# Substitutions at a nanobody interface with YoeB

A helical surface that mixes nonpolar side chains with charges of both signs poses two problems at once: a binder has to cover the nonpolar patches, and it has to leave each charge with a partner or with access to water. The site examined here, on the putative mRNA interferase YoeB from the Bacteroidota/Chlorobiota group, was such a surface.

Target sequence: MYEVIPTKQALEDIESFRRAGDKASLKKIYALIEELYEHPYTGTGKPEPLKDNWSGYWSRRINKKDRLIYAVEEERVIVTVVQAKEHYGDK

Starting nanobody (VHH) sequence: QLQLVESGGGLVQAGGSMRLSCAASGSIFNKAMGWHRQAPGKQRELVAAIIEGITIYDDSVKGRFTISRDNTKNTVYLQMNSLKVEDTAVYYCARLLPDDDDVDWYWGQGTQVTVSS

Predicted complex (target, then binder):
Amino acid sequence: MYEVIPTKQALEDIESFRRAGDKASLKKIYALIEELYEHPYTGTGKPEPLKDNWSGYWSRRINKKDRLIYAVEEERVIVTVVQAKEHYGDK
Amino acid sequence: QLQLVESGGGLVQAGGSMRLSCAASGSIFNKAMGWHRQAPGKQRELVAAIIEGITIYDDSVKGRFTISRDNTKNTVYLQMNSLKVEDTAVYYCARLLPDDDDVDWYWGQGTQVTVSS
């Protein structure tokens, strides 16, 4: 079982969905985080590894636009969630 | 199979404090838990949610309410301070149930909180 650690940016992203009243995205984010504790490479939200500037990171879909971005450190059994919202320039 | 039992509700004067407890029949470790409330004639709304150390609060309760958990007792708490008449509602403990494309809250039976002026 992994430990899941959100960054400051990830926490701010999650809070922004709450402030916007986006209940569906919040529920999805919590469901994805539950999965990361047990199976970071499989599950809902179409898990896939990222490339280029994000090489070494994984994504899961939250909604049509936003992705949960995370890294898995297998030796430490840690998943770090780095963001939960689309940001300009992340492409 | 899953049982959520709320307790700690009752009558309290405005400005007072109250702590709600929710005992779960199974492990809550790494599971998203929450408190929702429903005032008469209104829709049920999320008050607070927690998954381990990650918490979210509705703006109307931020700074006054604190959600916490005890994994060894499989219990979630809601500490409510500076209570207002507007906080009067049935409070439901909730557990997020995983599903492929649909995720929804499973609620307990609820506990009444009445704040008198």

All structures were predicted, and binding outcomes were computed from their interfaces rather than measured. Residues were numbered sequentially along each chain, not by an antibody scheme. Each variant was built on and compared with the template, meaning the best design up to that point.

## N30Q+P98A

This pair was predicted to strengthen binding. In CDR1, binder N30 had touched target Y37, and the longer glutamine also reached target M1. Position 98 in CDR3 only grazed the target in either form. Elsewhere, binder D58 gained a salt bridge to target R18 and binder W105 met target K27, while binder K31 lost its bridge to target E38. Neither substitution could be credited alone, and both entered the template.

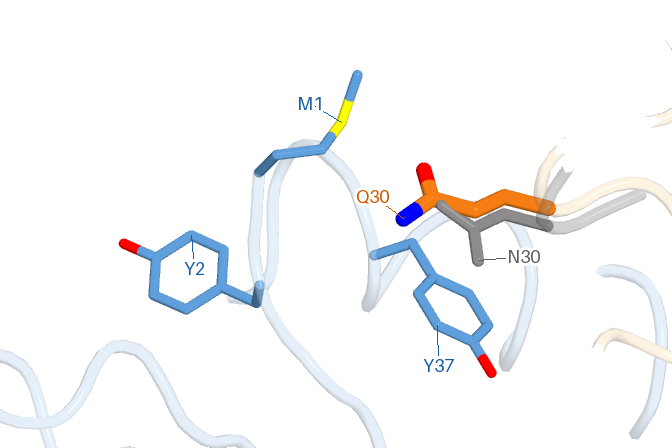
N30Q beside target M1, Y2 and Y37, with the old side chain in gray, the new one in orange and target residues in blue. These views use one predicted model apiece and draw its polar contacts as dashes; the discussion ignores those that don't recur across predictions.

## R95N+L96K

The modelled interaction became much weaker, and the template was retained. In CDR3, binder R95 had paired with target E34, while binder L96 lay against target K27, Y30 and A31. The variant could not be placed reliably. Removing a salt bridge and bringing a positive charge near target K27 were both plausible causes.

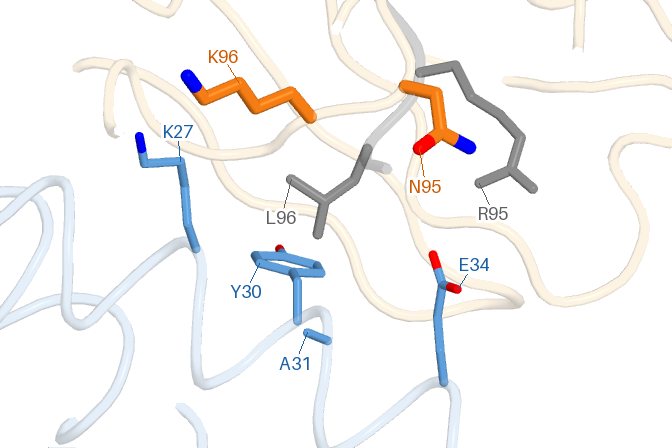
R95N+L96K laid onto the template's pose, with target K27, Y30, A31 and E34.

## I51V+V103A

Shortening these two side chains was expected to reduce affinity sharply, and neither change was kept. Binder I51 in CDR2 had contacted target Y30, I33, E34 and Y37. Binder V103 in CDR3 had touched target K27 and A31, with a backbone hydrogen bond to the former. No dependable binding mode emerged, so lost nonpolar packing remained only a possible explanation.

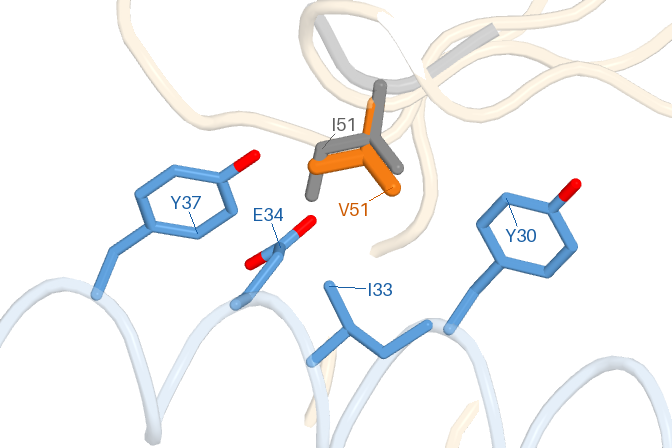
I51V with target Y30, I33, E34 and Y37.

## A32K

A32K was predicted to weaken binding greatly and was discarded. Binder A32 in CDR1 had rested against target Y30 and E34, with a backbone hydrogen bond to the glutamate. The variant's orientation was uncertain. Although lysine can pair with glutamate, a backbone this close to the target probably left no room for a long side chain.

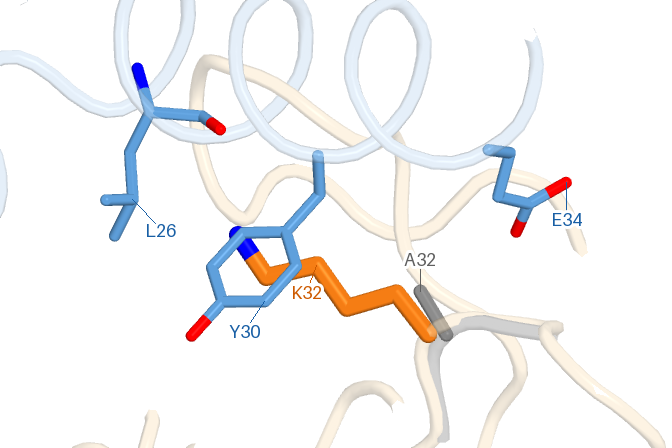
A32K superimposed on the template's pose, with target L26, Y30 and E34.

## I56D

With aspartate at this CDR2 position, the modelled interaction grew stronger. Binder I56 had made packing contacts with target R18 and L26. The aspartate instead formed a salt bridge with target R18 and a hydrogen bond to target Y30, which apparently outweighed the like charge of nearby target E15.

Binder D59 also gained a bridge to target R19, and binder W105 reached target Y30. Binder A32 lost contact with target Y30, while target E34 lost both its packing with binder I51 and its bridge to binder R95. I56D was carried forward.

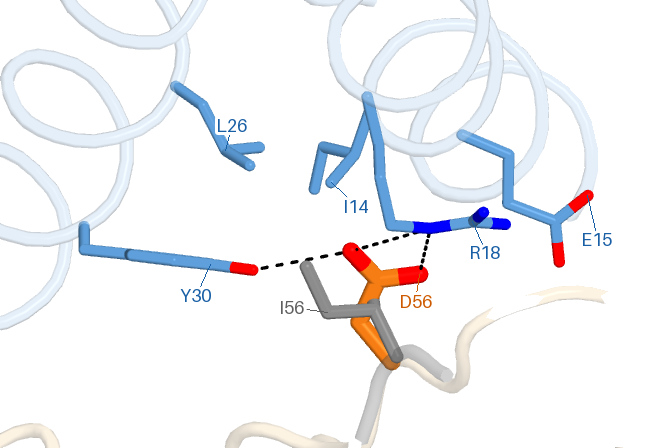
I56D among target I14, E15, R18, L26 and Y30.

## V103W

A large reduction in affinity was expected from V103W, so valine stayed. Binder V103 had touched target K27 and A31, but tryptophan kept only the alanine contact. Binder W105 also parted from target K27. The bulky ring seemed to disturb packing around that lysine, a cost apparently not offset by a new bridge from binder K31 to target E34 or by binder K62 moving clear of target R19.

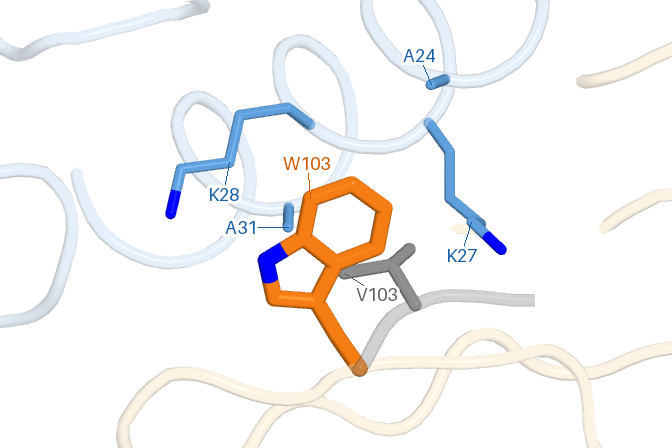
V103W near target A24, K27, K28 and A31.

## L96Y+V103Q

Predicted binding was far weaker with this pair, which was set aside. Binder L96 and V103 had both lain against target K27 and A31, with the leucine also meeting target Y30. Larger, more polar side chains may have fitted this patch poorly, but the variant gave no trustworthy geometry and the two effects were not separated.

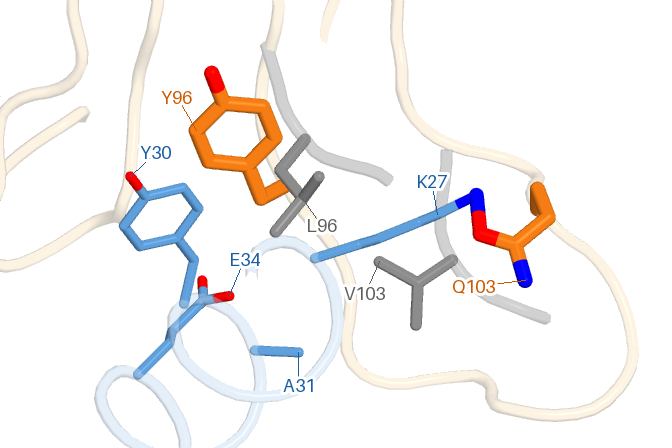
L96Y+V103Q with target K27, Y30, A31 and E34.

## I54M

I54M was expected to reduce affinity and was not adopted. In CDR2, binder I54 had touched target P6. Methionine kept that contact and added target Y30 and I33, while binder D58 lost its bridge to target R18. These contacts did not clearly explain the result, although fixing a flexible methionine in place may have carried a cost.

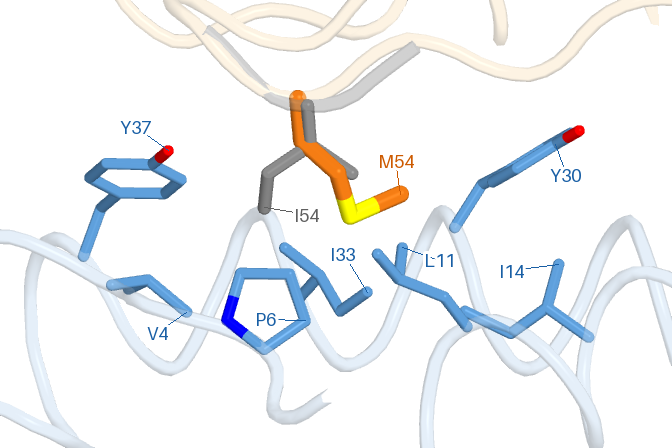
I54M and surrounding target residues, including P6, Y30 and I33.

## A32K+I51V

Together these substitutions made the modelled interaction much weaker, leaving the template unchanged. Binder A32 had made its backbone hydrogen bond to target E34, and binder I51 had covered target Y30, I33 and Y37. The new contacts could not be assigned. Given its earlier result alone, A32K might have sufficed, so the effect of I51V stayed unresolved.

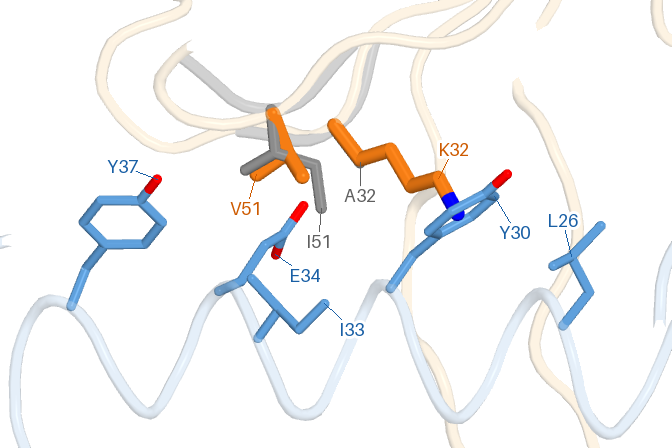
A32K+I51V laid onto the template's pose, with target L26, Y30, I33, E34 and Y37.

## D56N

The neutral amide was predicted to weaken binding, and aspartate was kept. Binder D56 had formed a salt bridge with target R18 and a hydrogen bond to target Y30, whereas asparagine only brushed these residues and target I14 and E15. Binder A32 and I51 regained their earlier contacts, but binder W105 lost target Y30. Because the two side chains are similar in size, the comparison pointed to the carboxylate as the useful feature.

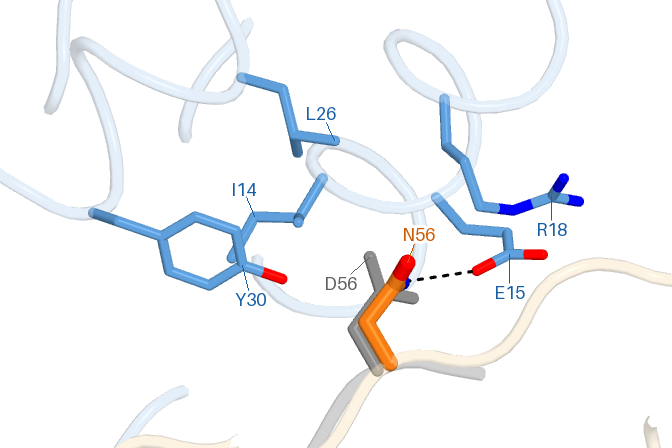
D56N with target I14, E15, R18, L26 and Y30.

## D56M

D56M was expected to reduce affinity and was dropped. Methionine lay against target I14, R18, L26 and Y30, and binder A32 and I51 again recovered contacts, but the aspartate's salt bridge and hydrogen bond were gone. Taken with isoleucine and asparagine, this suggested that charge pairing was worth more here than broader nonpolar contact.

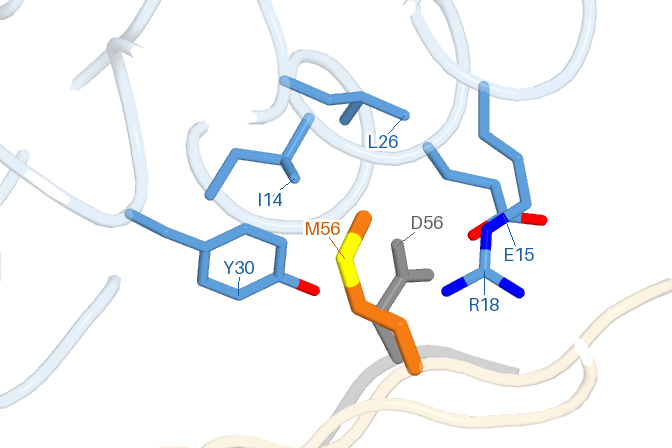
D56M beside target I14, E15, R18, L26 and Y30.

## L96W

The modelled interaction weakened greatly with L96W, so leucine remained. Binder L96 had fitted against target K27, Y30 and A31, and the variant had no well-defined placement. This single substitution showed that position 96 was sensitive in its own right, probably because the space could not hold a large ring.

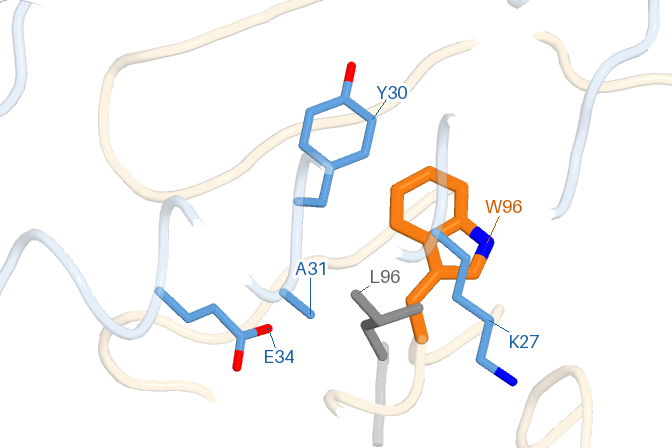
L96W near target K27, Y30, A31 and E34.

## W105P

Proline at this CDR3 position was predicted to weaken binding severely and was rejected. Binder W105 had leaned on target K27 and Y30, and no reliable complex was obtained for the variant. Proline removes the broad ring and also restricts the backbone, so either lost packing or an altered loop could have been responsible.

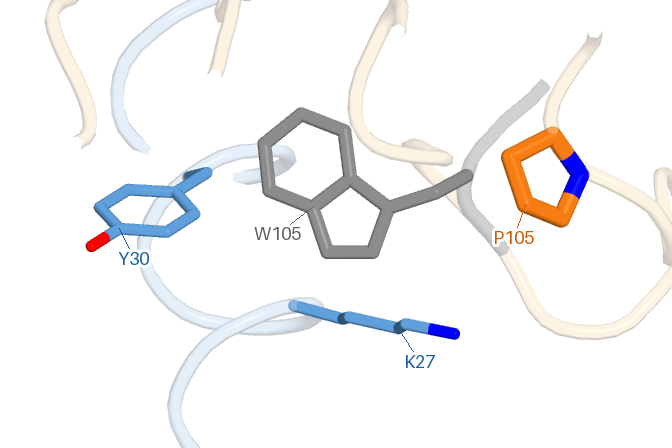
W105P with target K27 and Y30.

## Q30F

Q30F was expected to enhance affinity and joined the template. Binder Q30 had contacted target M1 and Y37, and phenylalanine kept both while extending to target E38. An aromatic ring plausibly suited the methionine and tyrosine better than a polar amide did. Binder D58 lost its bridge to target R18, suggesting that this pairing was dispensable.

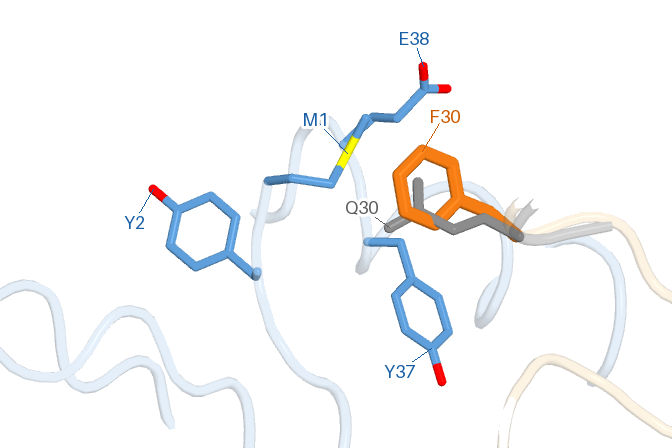
Q30F beside target M1, Y2, Y37 and E38.

## F30I+L96Y

Much weaker binding was predicted for this variant, and it went no further. Binder F30 had covered target M1, Y37 and E38, and binder L96 had met target K27, Y30 and A31. The new arrangement was too uncertain to interpret. The result matched the other replacements of L96, although a contribution from F30I could not be excluded.

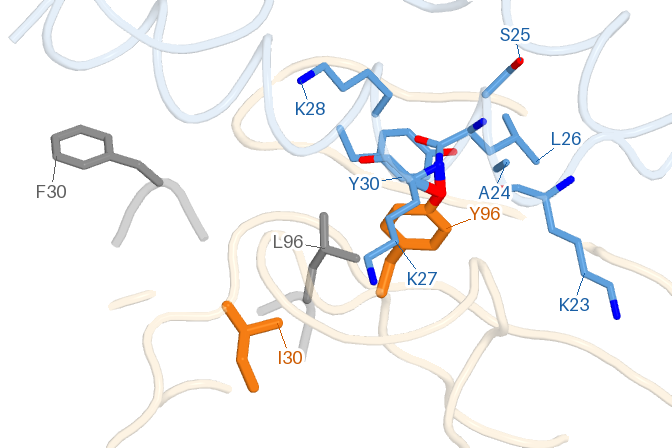
The F30I+L96Y variant, with target residues including K23, L26, K27 and Y30.

## I51S

I51S made the modelled interaction far weaker, and isoleucine was retained. Binder I51 had sat against target Y30, I33 and Y37. The variant did not settle into a credible pose, presumably because small, polar serine could not cover this largely nonpolar helix face.

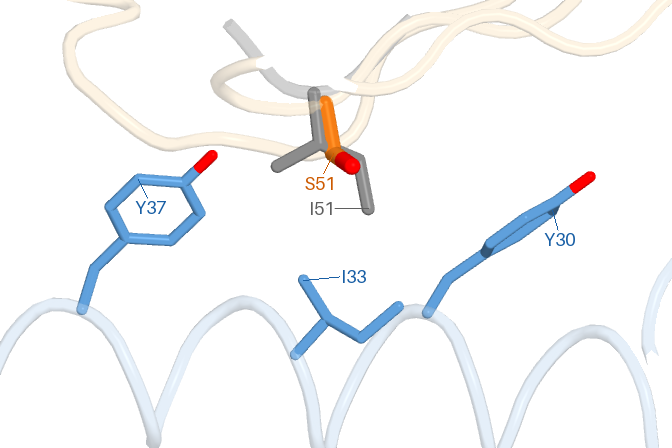
I51S superimposed on the template's pose, with target Y30, I33 and Y37.

## K31H+I51N

This combination was expected to reduce affinity greatly and was not kept. Binder K31 had only skimmed target E34, whereas binder I51 had engaged target Y30, I33 and Y37. No new contacts could be read with confidence. By analogy with I51S, the polar asparagine was a plausible cause, but neither substitution was tested alone.

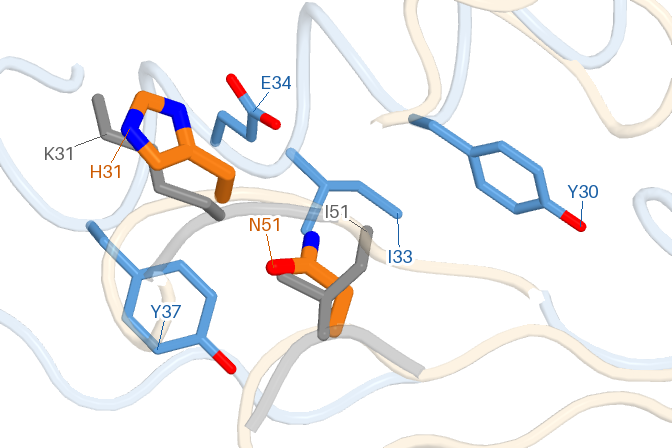
K31H+I51N laid onto the template's pose, with target Y30, I33, E34 and Y37.

## The resulting design: N30F+I56D+P98A

The best design overall was the template produced by Q30F, which was predicted to bind far more strongly than the starting nanobody. Its interface was modelled with confidence.

Final sequence: QLQLVESGGGLVQAGGSMRLSCAASGSIFFKAMGWHRQAPGKQRELVAAIIEGITDYDDSVKGRFTISRDNTKNTVYLQMNSLKVEDTAVYYCARLLADDDDVDWYWGQGTQVTVSS

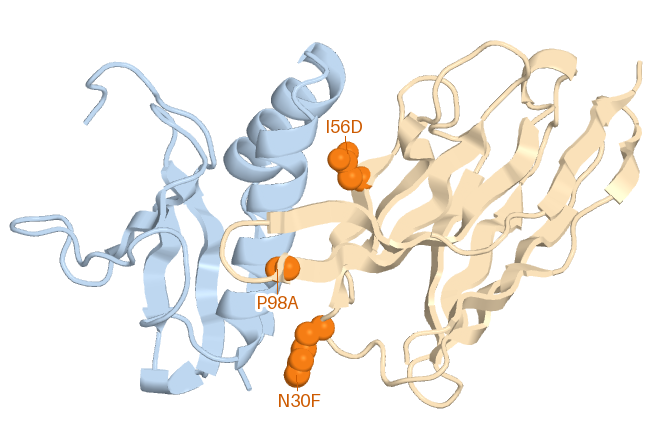
The whole final complex, with the target in pale blue, the binder in pale orange and side chains that differ from the start as orange spheres.

The predictions favored a closely fitted nonpolar center around target Y30. Binder I51 covered that tyrosine together with target I33 and Y37, while binder L96, V103 and W105 shared the patch formed by target K27, Y30 and A31. The preferred side chains were branched and aliphatic at binder positions 51, 54, 96 and 103, with tryptophan at 105 and a small alanine at 32, where the backbone bonded to target E34.

Around this center, the models preferred an aromatic ring at binder position 30, against target M1 and Y37, and a carboxylate at binder position 56, facing target R18 and Y30. Further salt bridges joined binder D59 to target R18 and R19, binder K62 to target E15, and binder D104 to target K27. These positions were never varied, and the contribution of P98A was not isolated.

The predictions argued against tryptophan at binder positions 96 and 103, lysine at 32, small polar residues at 51, methionine at 54, proline at 105 and uncharged residues at 56. Reaching more target residues was not sufficient, as both methionine variants showed. The favored side chains appeared to match the size and charge of the surface directly opposite them.